The target was the UPF0250 protein DPBNPPHM_04127 from Gammaproteobacteria.

Target sequence: MAKPVNQEPPKIEFPCRYSIRVLGEGHDQFIDRVVEIIQGHAPELKREHAKAKNSSKGTWLSVHVVIDATGEEQLAAIHMSLKAYASVKMVI

Starting nanobody, numbered sequentially along the chain: EVQLVESGGGLVQAGGSLRLSCAASGFTVRGYAMGWYRQAPGKQRVVVASINILGLTFYPDSVKGRFTISRDNAKNTVYLQMNSLKPEDTAVYYCAKDSSDPDNDYDHWGQGTQVTVSS

Co-folded model of the target and the binder:
Amino acid sequence: MAKPVNQEPPKIEFPCRYSIRVLGEGHDQFIDRVVEIIQGHAPELKREHAKAKNSSKGTWLSVHVVIDATGEEQLAAIHMSLKAYASVKMVI
Amino acid sequence: EVQLVESGGGLVQAGGSLRLSCAASGFTVRGYAMGWYRQAPGKQRVVVASINILGLTFYPDSVKGRFTISRDNAKNTVYLQMNSLKPEDTAVYYCAKDSSDPDNDYDHWGQGTQVTVSS
């Protein structure tokens, strides 16, 4: 059997608390839209639990949420949906 | 202590390729999201690639299809493969480790490596 490739992502045991950070253009709706996108896949996320601040290294907003992730398919779907939003410049 | 050391920059002709390396110490790159940023003279630092702990990547349109981020967990190193380079890609390139603190964006950066693309 081939050994695992070291470039593969680490295994994550679900369910787990999972941190998502989204950087992007700081406009009035950015935070709300990011939260709405994530809520579409993790409906338990509450807007008041999202933390946002100006990036310390630039002019973008950084939105940080923690969700109860249920599987890799959910996380990949969130990532893909955030990629589709033009104001998003990085998803971590 | 966390350290990030970028290397692989240099002078290259337009249309050429470079591979940047970011050697990490003090933490395991596998466990964190990692990114590459660049800063051209007189401009703000901007993201050009990221990779999360699941291996999902993100690229802005300006480099999509030309740049590829990857990591080698055995070498504890992150790479940026840059192809089809353009003069507007001239910048200092920085590797960054994501912060685990929810109140911070990034908590560690490297010193940067200069990339110069001549026409």

All structures and binding changes came from a computational assessment of predicted interfaces, and none was measured.

In the first round, the binder's Ser100 in CDR3 was changed to Thr, and the variant scored about level with the starting design. Neither residue kept a steady contact with the target, so the added methyl group apparently had nothing to rest against. The starting design remained the current lead.

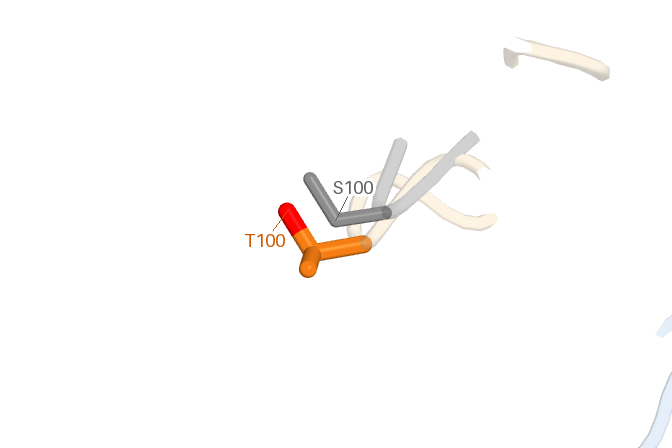
Ser100 to Thr, with no target residue near enough to draw; close-ups show old side chains in gray, new ones in orange and target residues in blue. Here and below, any dashes link polar atoms that lie close in one sampled model; the text counts only contacts that most of the models share.

The second round combined Ser50 to Thr in CDR2 with Asp101 to Thr and Asp105 to Tyr in CDR3, and was predicted to destabilize the complex. Ser50 had hydrogen-bonded to the backbone of target Val91, while Asp101 grazed target Arg21 and Asp105 made a backbone hydrogen bond to it. Removing two negative charges near an arginine may have been costly, but the variant could not be placed reliably on the target.

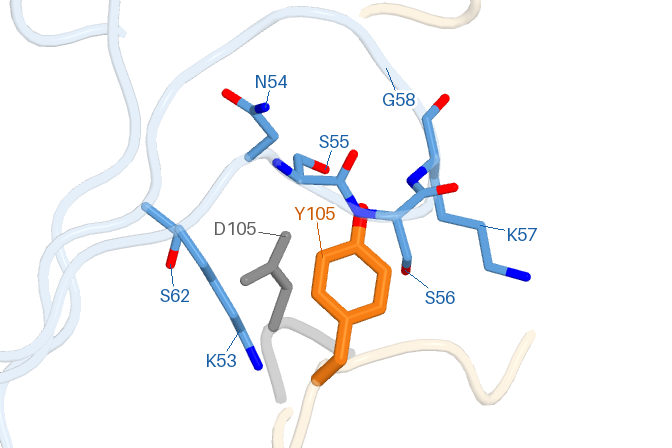
Asp105 to Tyr, with the variant laid onto the earlier pose near target Lys53 to Gly58 and Ser62.

Arg30 to Ser in CDR1, made with Asp98 to Leu and Ser99 to Lys in CDR3, scored above the current lead. Position 98 exchanged a salt bridge with target Arg21 for hydrophobic packing against target Ile92, and Lys99 lay along target Arg21 and His64. Arg21 gained a salt bridge with binder Asp107 while losing its bond to Asp105, and Ser30 kept little of the old contact with target Pro10. Covering a nonpolar residue while keeping the arginine paired was a plausible benefit, although no replacement was isolated. All three were carried forward.

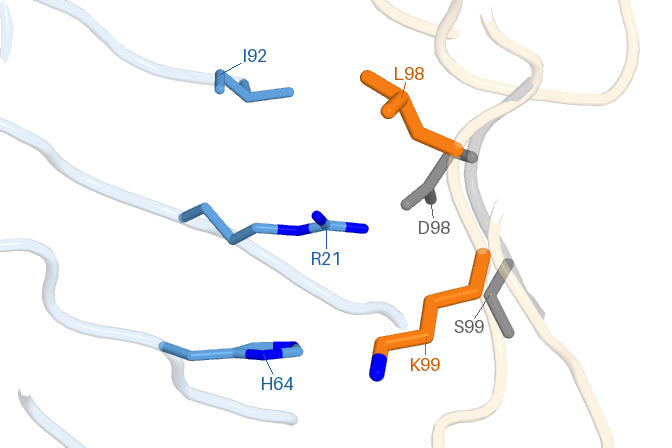
Ser99 to Lys and Asp98 to Leu beside target Arg21, His64 and Ile92, with the old binder laid onto the new pose.

Next came Phe58 to Val and Tyr59 to Gln in CDR2, with Asp103 to Leu in CDR3, a set expected to hurt severely. Phe58 had rested against target Lys83 and the stretch from Val88 to Val91, whereas the other two residues made little or no contact. No dependable pose emerged, but valine was probably too small to cover the surface that the ring had spanned.

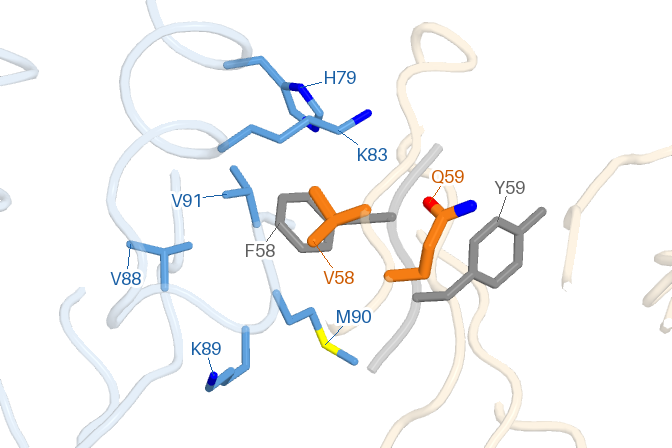
Phe58 to Val and Tyr59 to Gln, with target His79, Lys83 and Val88 to Val91.

The fifth round changed Phe58 to Trp, Tyr59 to Phe and Leu98 to Thr, and scored below the current lead. Tryptophan preserved the ring's contacts and added a hydrogen bond to target His79, although binder Thr57 lost its backbone bond to that histidine. Position 59 stayed marginal, and Thr98 scarcely reached target Ile92. The lost packing and backbone bond may have outweighed the gains, which included a salt bridge from binder Asp105 to target Lys53.

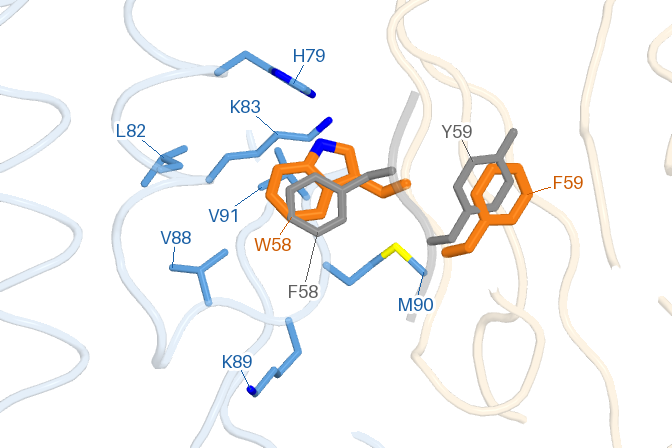
Phe58 to Trp and Tyr59 to Phe, with target His79, Leu82, Lys83 and Val88 to Val91.

Ser50 to Met and Asn52 to Asp in CDR2, together with Ser100 to Asn, were predicted to destabilize the complex strongly. Ser50 had sat against target Ile92 while bonding to the Val91 backbone, and methionine is both longer and without a hydroxyl. Asn52 had only brushed target Tyr18 and His79, and Ser100 target Ser19. Crowding at position 50 was a possible cause, but there was no trustworthy structure to confirm it.

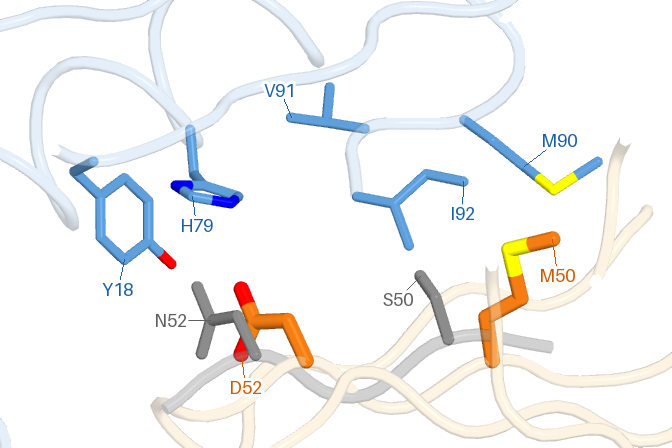
Ser50 to Met and Asn52 to Asp near target Tyr18, His79 and Met90 to Ile92.

In the seventh round, Thr57 to Ser in CDR2 was paired with Ser100 to Thr, and the variant scored far above the current lead. Ser57 retained the backbone hydrogen bond to target His79. Thr100 now packed against target Tyr18 and formed a main-chain hydrogen bond with the backbone of Ser19, while binder Asp61 gained a salt bridge to target Lys89. Threonine favors extended conformations, which could suit pairing with this target strand. Since it had made no difference in the first round, the gain presumably depended on Ser57, the intervening replacements, or both. The pair was kept.

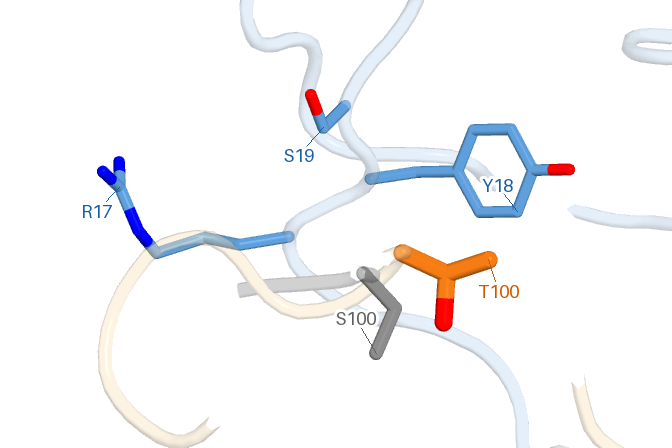
Ser100 to Thr alongside target Arg17, Tyr18 and Ser19.

A variant carrying Asn52 to Leu, Ser57 to Asn and Lys99 to Tyr was expected to hurt binding greatly. In the current lead, Asn52 lay at the edge of target Tyr18 and His79, Ser57 bonded to His79, and Lys99 leaned on target Arg21. Added bulk may have been hard to accommodate, but the modelled pose was too uncertain to show where.

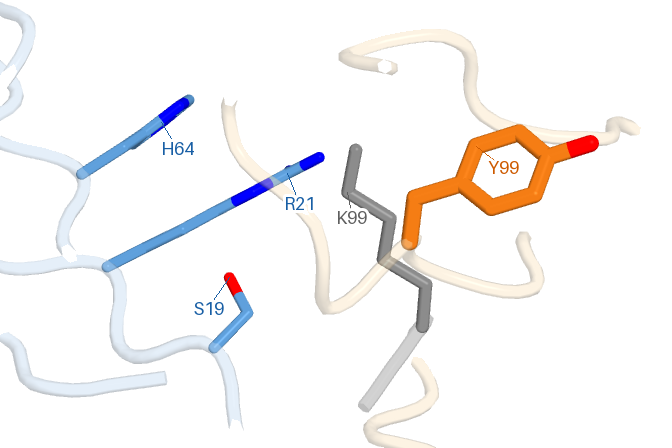
Lys99 to Tyr near target Ser19, Arg21 and His64.

The single CDR2 replacement Leu54 to Trp scored far below the current lead. Leucine had fitted against Glu72, Leu75 and Ala76 on a target helix. Tryptophan kept these partners, reached His79 and hydrogen-bonded to Glu72. Its binder neighbors, however, lost ground: Leu56 left target Ala76, Ser57 lost its bond to His79, and Phe58 left Val88. The large indole seemed to gain its own contacts by displacing the rest of the loop.

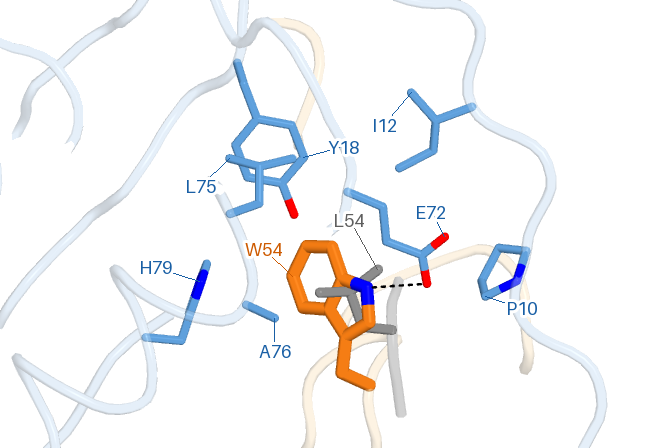
Leu54 to Trp among target residues including Glu72, Leu75, Ala76 and His79.

For Leu56 to Tyr in CDR2, combined with Lys99 to Ser and Thr100 to Gln, the prediction was a large destabilization. Tyr56 still met target Ala76 and His79, and Ser99 made a backbone hydrogen bond to target Arg21. Gln100 touched target Ser19 but lacked threonine's main-chain pairing and Tyr18 packing. The binder shifted, trading salt bridges to target Arg17 and Lys89 for others to Lys51 and Lys53, which apparently did not compensate.

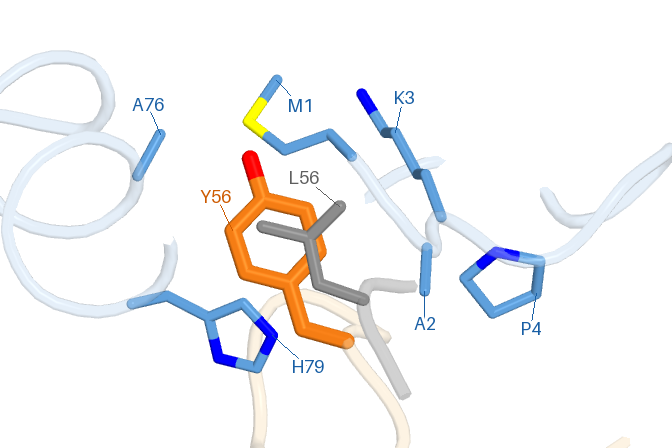
Leu56 to Tyr with target Ala76, His79 and Met1 to Pro4.

Lys99 to Ser, made alone in the eleventh round, was predicted to stabilize the complex and was carried forward. Packing against target Arg21 gave way to a backbone hydrogen bond, and removing a positive charge beside the arginine may have relieved repulsion. This return to the starting residue suggested that the third round had succeeded despite its lysine, and that the tenth had suffered from the changes at positions 56 or 100.

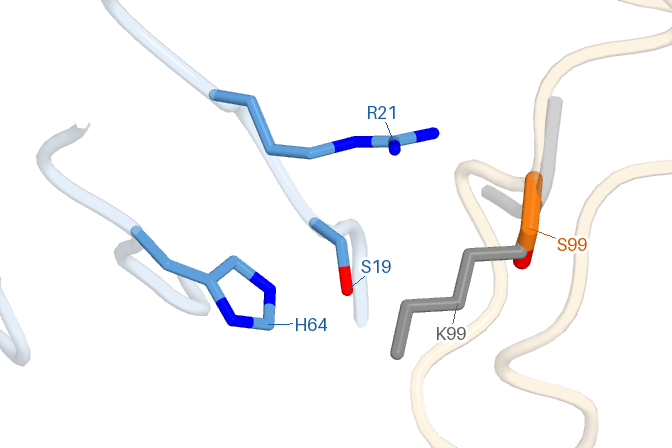
Lys99 to Ser beside target Ser19, Arg21 and His64.

Ala33 to Gly in CDR1, with Leu98 to Ile and Tyr106 to Asn in CDR3, scored far below the new lead. Positions 33 and 106 had no stable target contact before or after, and Ile98 still met target Ile92. Yet binder Thr100 lost its hold on target Tyr18 and Ser19. The effect was perhaps indirect, arising from a change in the shape or support of CDR3.

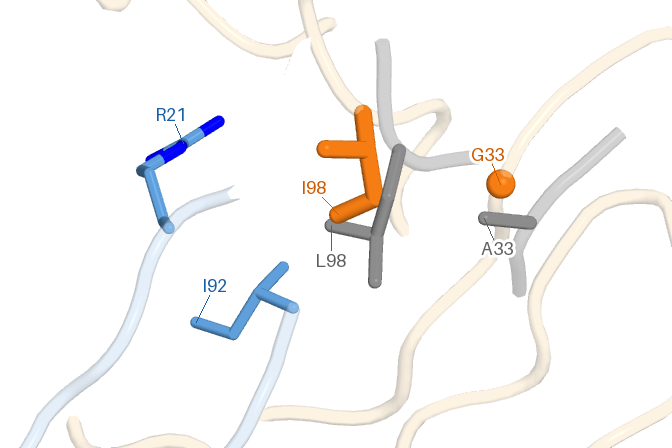
Leu98 to Ile and Ala33 to Gly, with target Arg21 and Ile92.

The thirteenth round joined Gly31 to Tyr in CDR1 with Pro102 to Asp in CDR3 and was expected to hurt substantially. Tyr31 gained packing against target Pro10. Proline had nestled against target Arg17, Tyr18 and Val66, whereas aspartate met His64 and formed a salt bridge with Lys51. The binder moved, and CDR2 lost packing against target Ala76 and His79, suggesting that the new contacts came at the expense of overall fit.

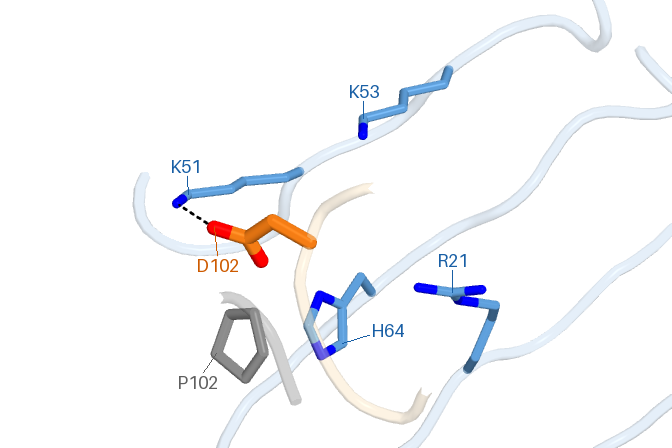
Pro102 to Asp near target Arg21, Lys51, Lys53 and His64, with the old binder laid onto the new pose.

Changing Ser57 to Leu and Tyr59 to Val was predicted to destabilize the complex sharply. Ser57 had made backbone hydrogen bonds to target His79 and Lys83, and leucine kept only the latter. Val59 lost the tyrosine's faint contact with target Lys89 and Met90. The pose shifted and binder Ser50 lost its bond to target Val91, so side chains with little direct packing may still have helped to position CDR2.

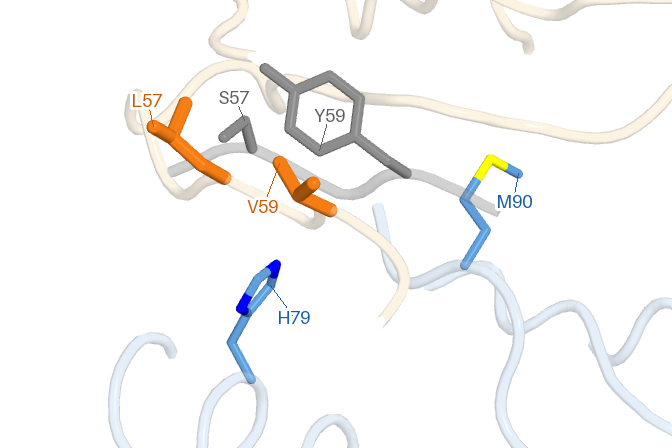
Ser57 to Leu and Tyr59 to Val, with target His79 and Met90.

With Asn52 to Pro and Ser99 to Asp, the design scored far below the current lead. Asn52 had made only glancing contact with target His79, and Ser99 had bonded to target Arg21. Aspartate might seem a natural partner for arginine, but proline removes a backbone hydrogen-bond donor and could have distorted CDR2. No reliable pose was obtained, and the two effects could not be separated.

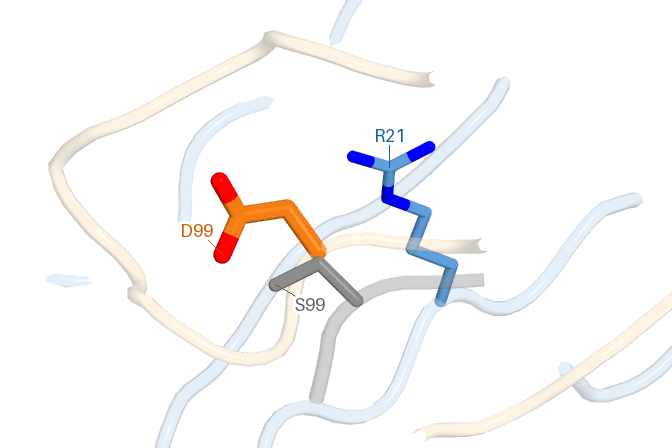
Ser99 to Asp next to target Arg21.

The sixteenth round introduced Leu54 to Phe, Leu56 to Met and Thr100 to Ser, which together were expected to hurt heavily. Phe54 left target Ala76 and reached Ile12, Phe14 and Tyr18, while Met56 added target Leu75. Ser100 made backbone hydrogen bonds to target Ser19 and His64 but no longer packed against Tyr18. The binder shifted and lost its bonds to target His79 and Lys89, so broader hydrophobic contact appeared a poor exchange for the earlier seating.

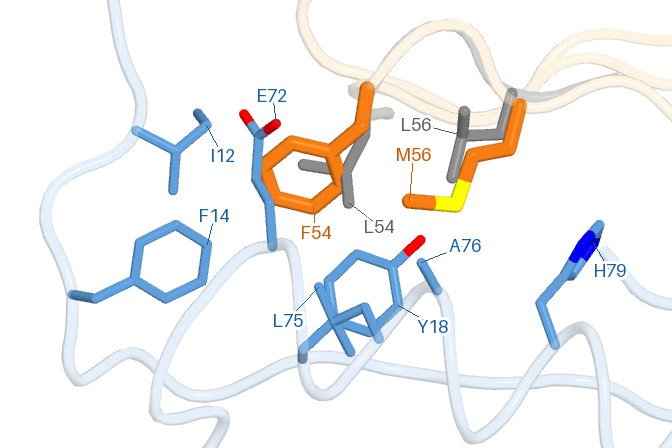
Leu54 to Phe and Leu56 to Met near target Ile12, Phe14, Tyr18, Glu72, Leu75, Ala76 and His79, with the old binder laid onto the new pose.

Thr28 to Gln in CDR1, Phe58 to Leu and Leu98 to Glu were together predicted to destabilize the complex greatly. Thr28 had no lasting target contact. The other replacements removed the aromatic ring from its broad target patch and put a charge where leucine had covered target Ile92. Either could have been damaging, although the variant's placement was too uncertain to tell.

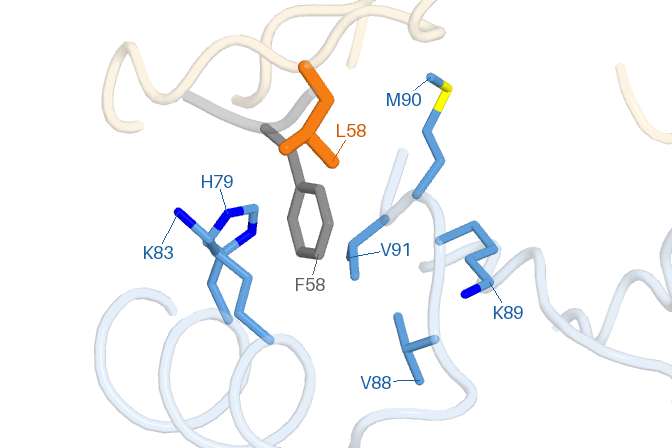
Phe58 to Leu with target His79, Lys83 and Val88 to Val91.

Pro102 to Glu, tested alone, scored far below the current lead. Glutamate gave up proline's packing against target Arg17, Tyr18 and Val66 and merely skimmed Lys51, Lys53 and His64. As in the aspartate variant, the binder shifted, losing packing against target Ala76 and His79 and the salt bridge to Lys89. Proline's compact, rigid ring probably both filled its site and held CDR3 in shape.

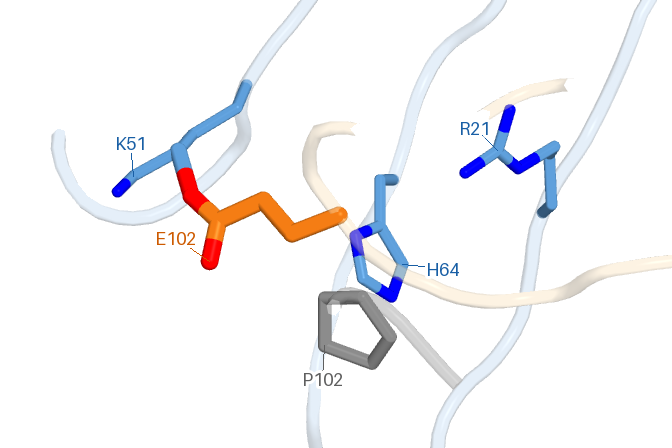
Pro102 to Glu near target Arg21, Lys51 and His64, with the old binder laid onto the new pose.

The best design overall was the lead from the eleventh round, which scored far above the start and had a confidently predicted interface. It carried Arg30 to Ser, Thr57 to Ser, Asp98 to Leu and Ser100 to Thr.

Final sequence: EVQLVESGGGLVQAGGSLRLSCAASGFTVSGYAMGWYRQAPGKQRVVVASINILGLSFYPDSVKGRFTISRDNAKNTVYLQMNSLKPEDTAVYYCAKLSTDPDNDYDHWGQGTQVTVSS

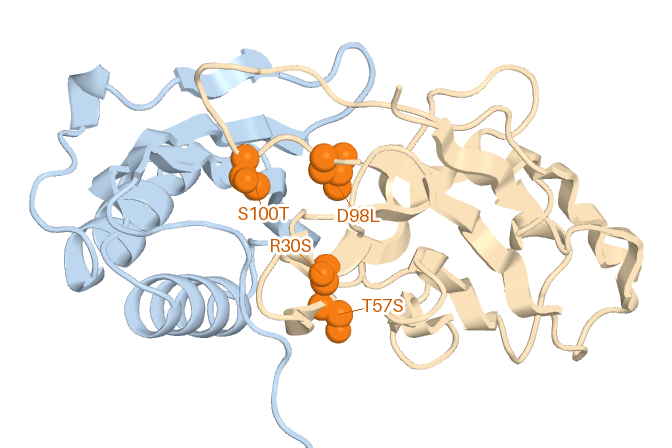
The whole final complex, with the target in pale blue, the binder in pale orange and side chains that differ from the start as orange spheres.

The predictions favored a binder that held this target mainly through CDR2 and CDR3. In CDR2, this meant medium-sized aliphatic residues, with Ile53 against target Ile12 and Tyr18 and with Leu54 and Leu56 on the helix, together with Phe58 spanning target His79, Lys83 and Val88 to Val91. Small serines at binder positions 50 and 57 accompanied hydrogen bonds to the Val91 backbone and the helix, respectively.

In CDR3, the favored arrangement placed hydrophobic Leu98 on target Ile92, small neutral Ser99 beside Arg21, Thr100 along Tyr18 and Ser19, and Pro102 against Arg17, Tyr18 and Val66. Binder Asp61, Asp103 and Asp107 paired with target Lys89, Arg17 and Arg21, respectively. Single replacements argued against tryptophan at 54, lysine at 99 and glutamate at 102. Combined ones argued, less directly, against larger residues at 50 and 57, smaller ones at 58 and polar ones at 98. Extra contacts were generally not predicted to help when they disturbed the seating of either loop.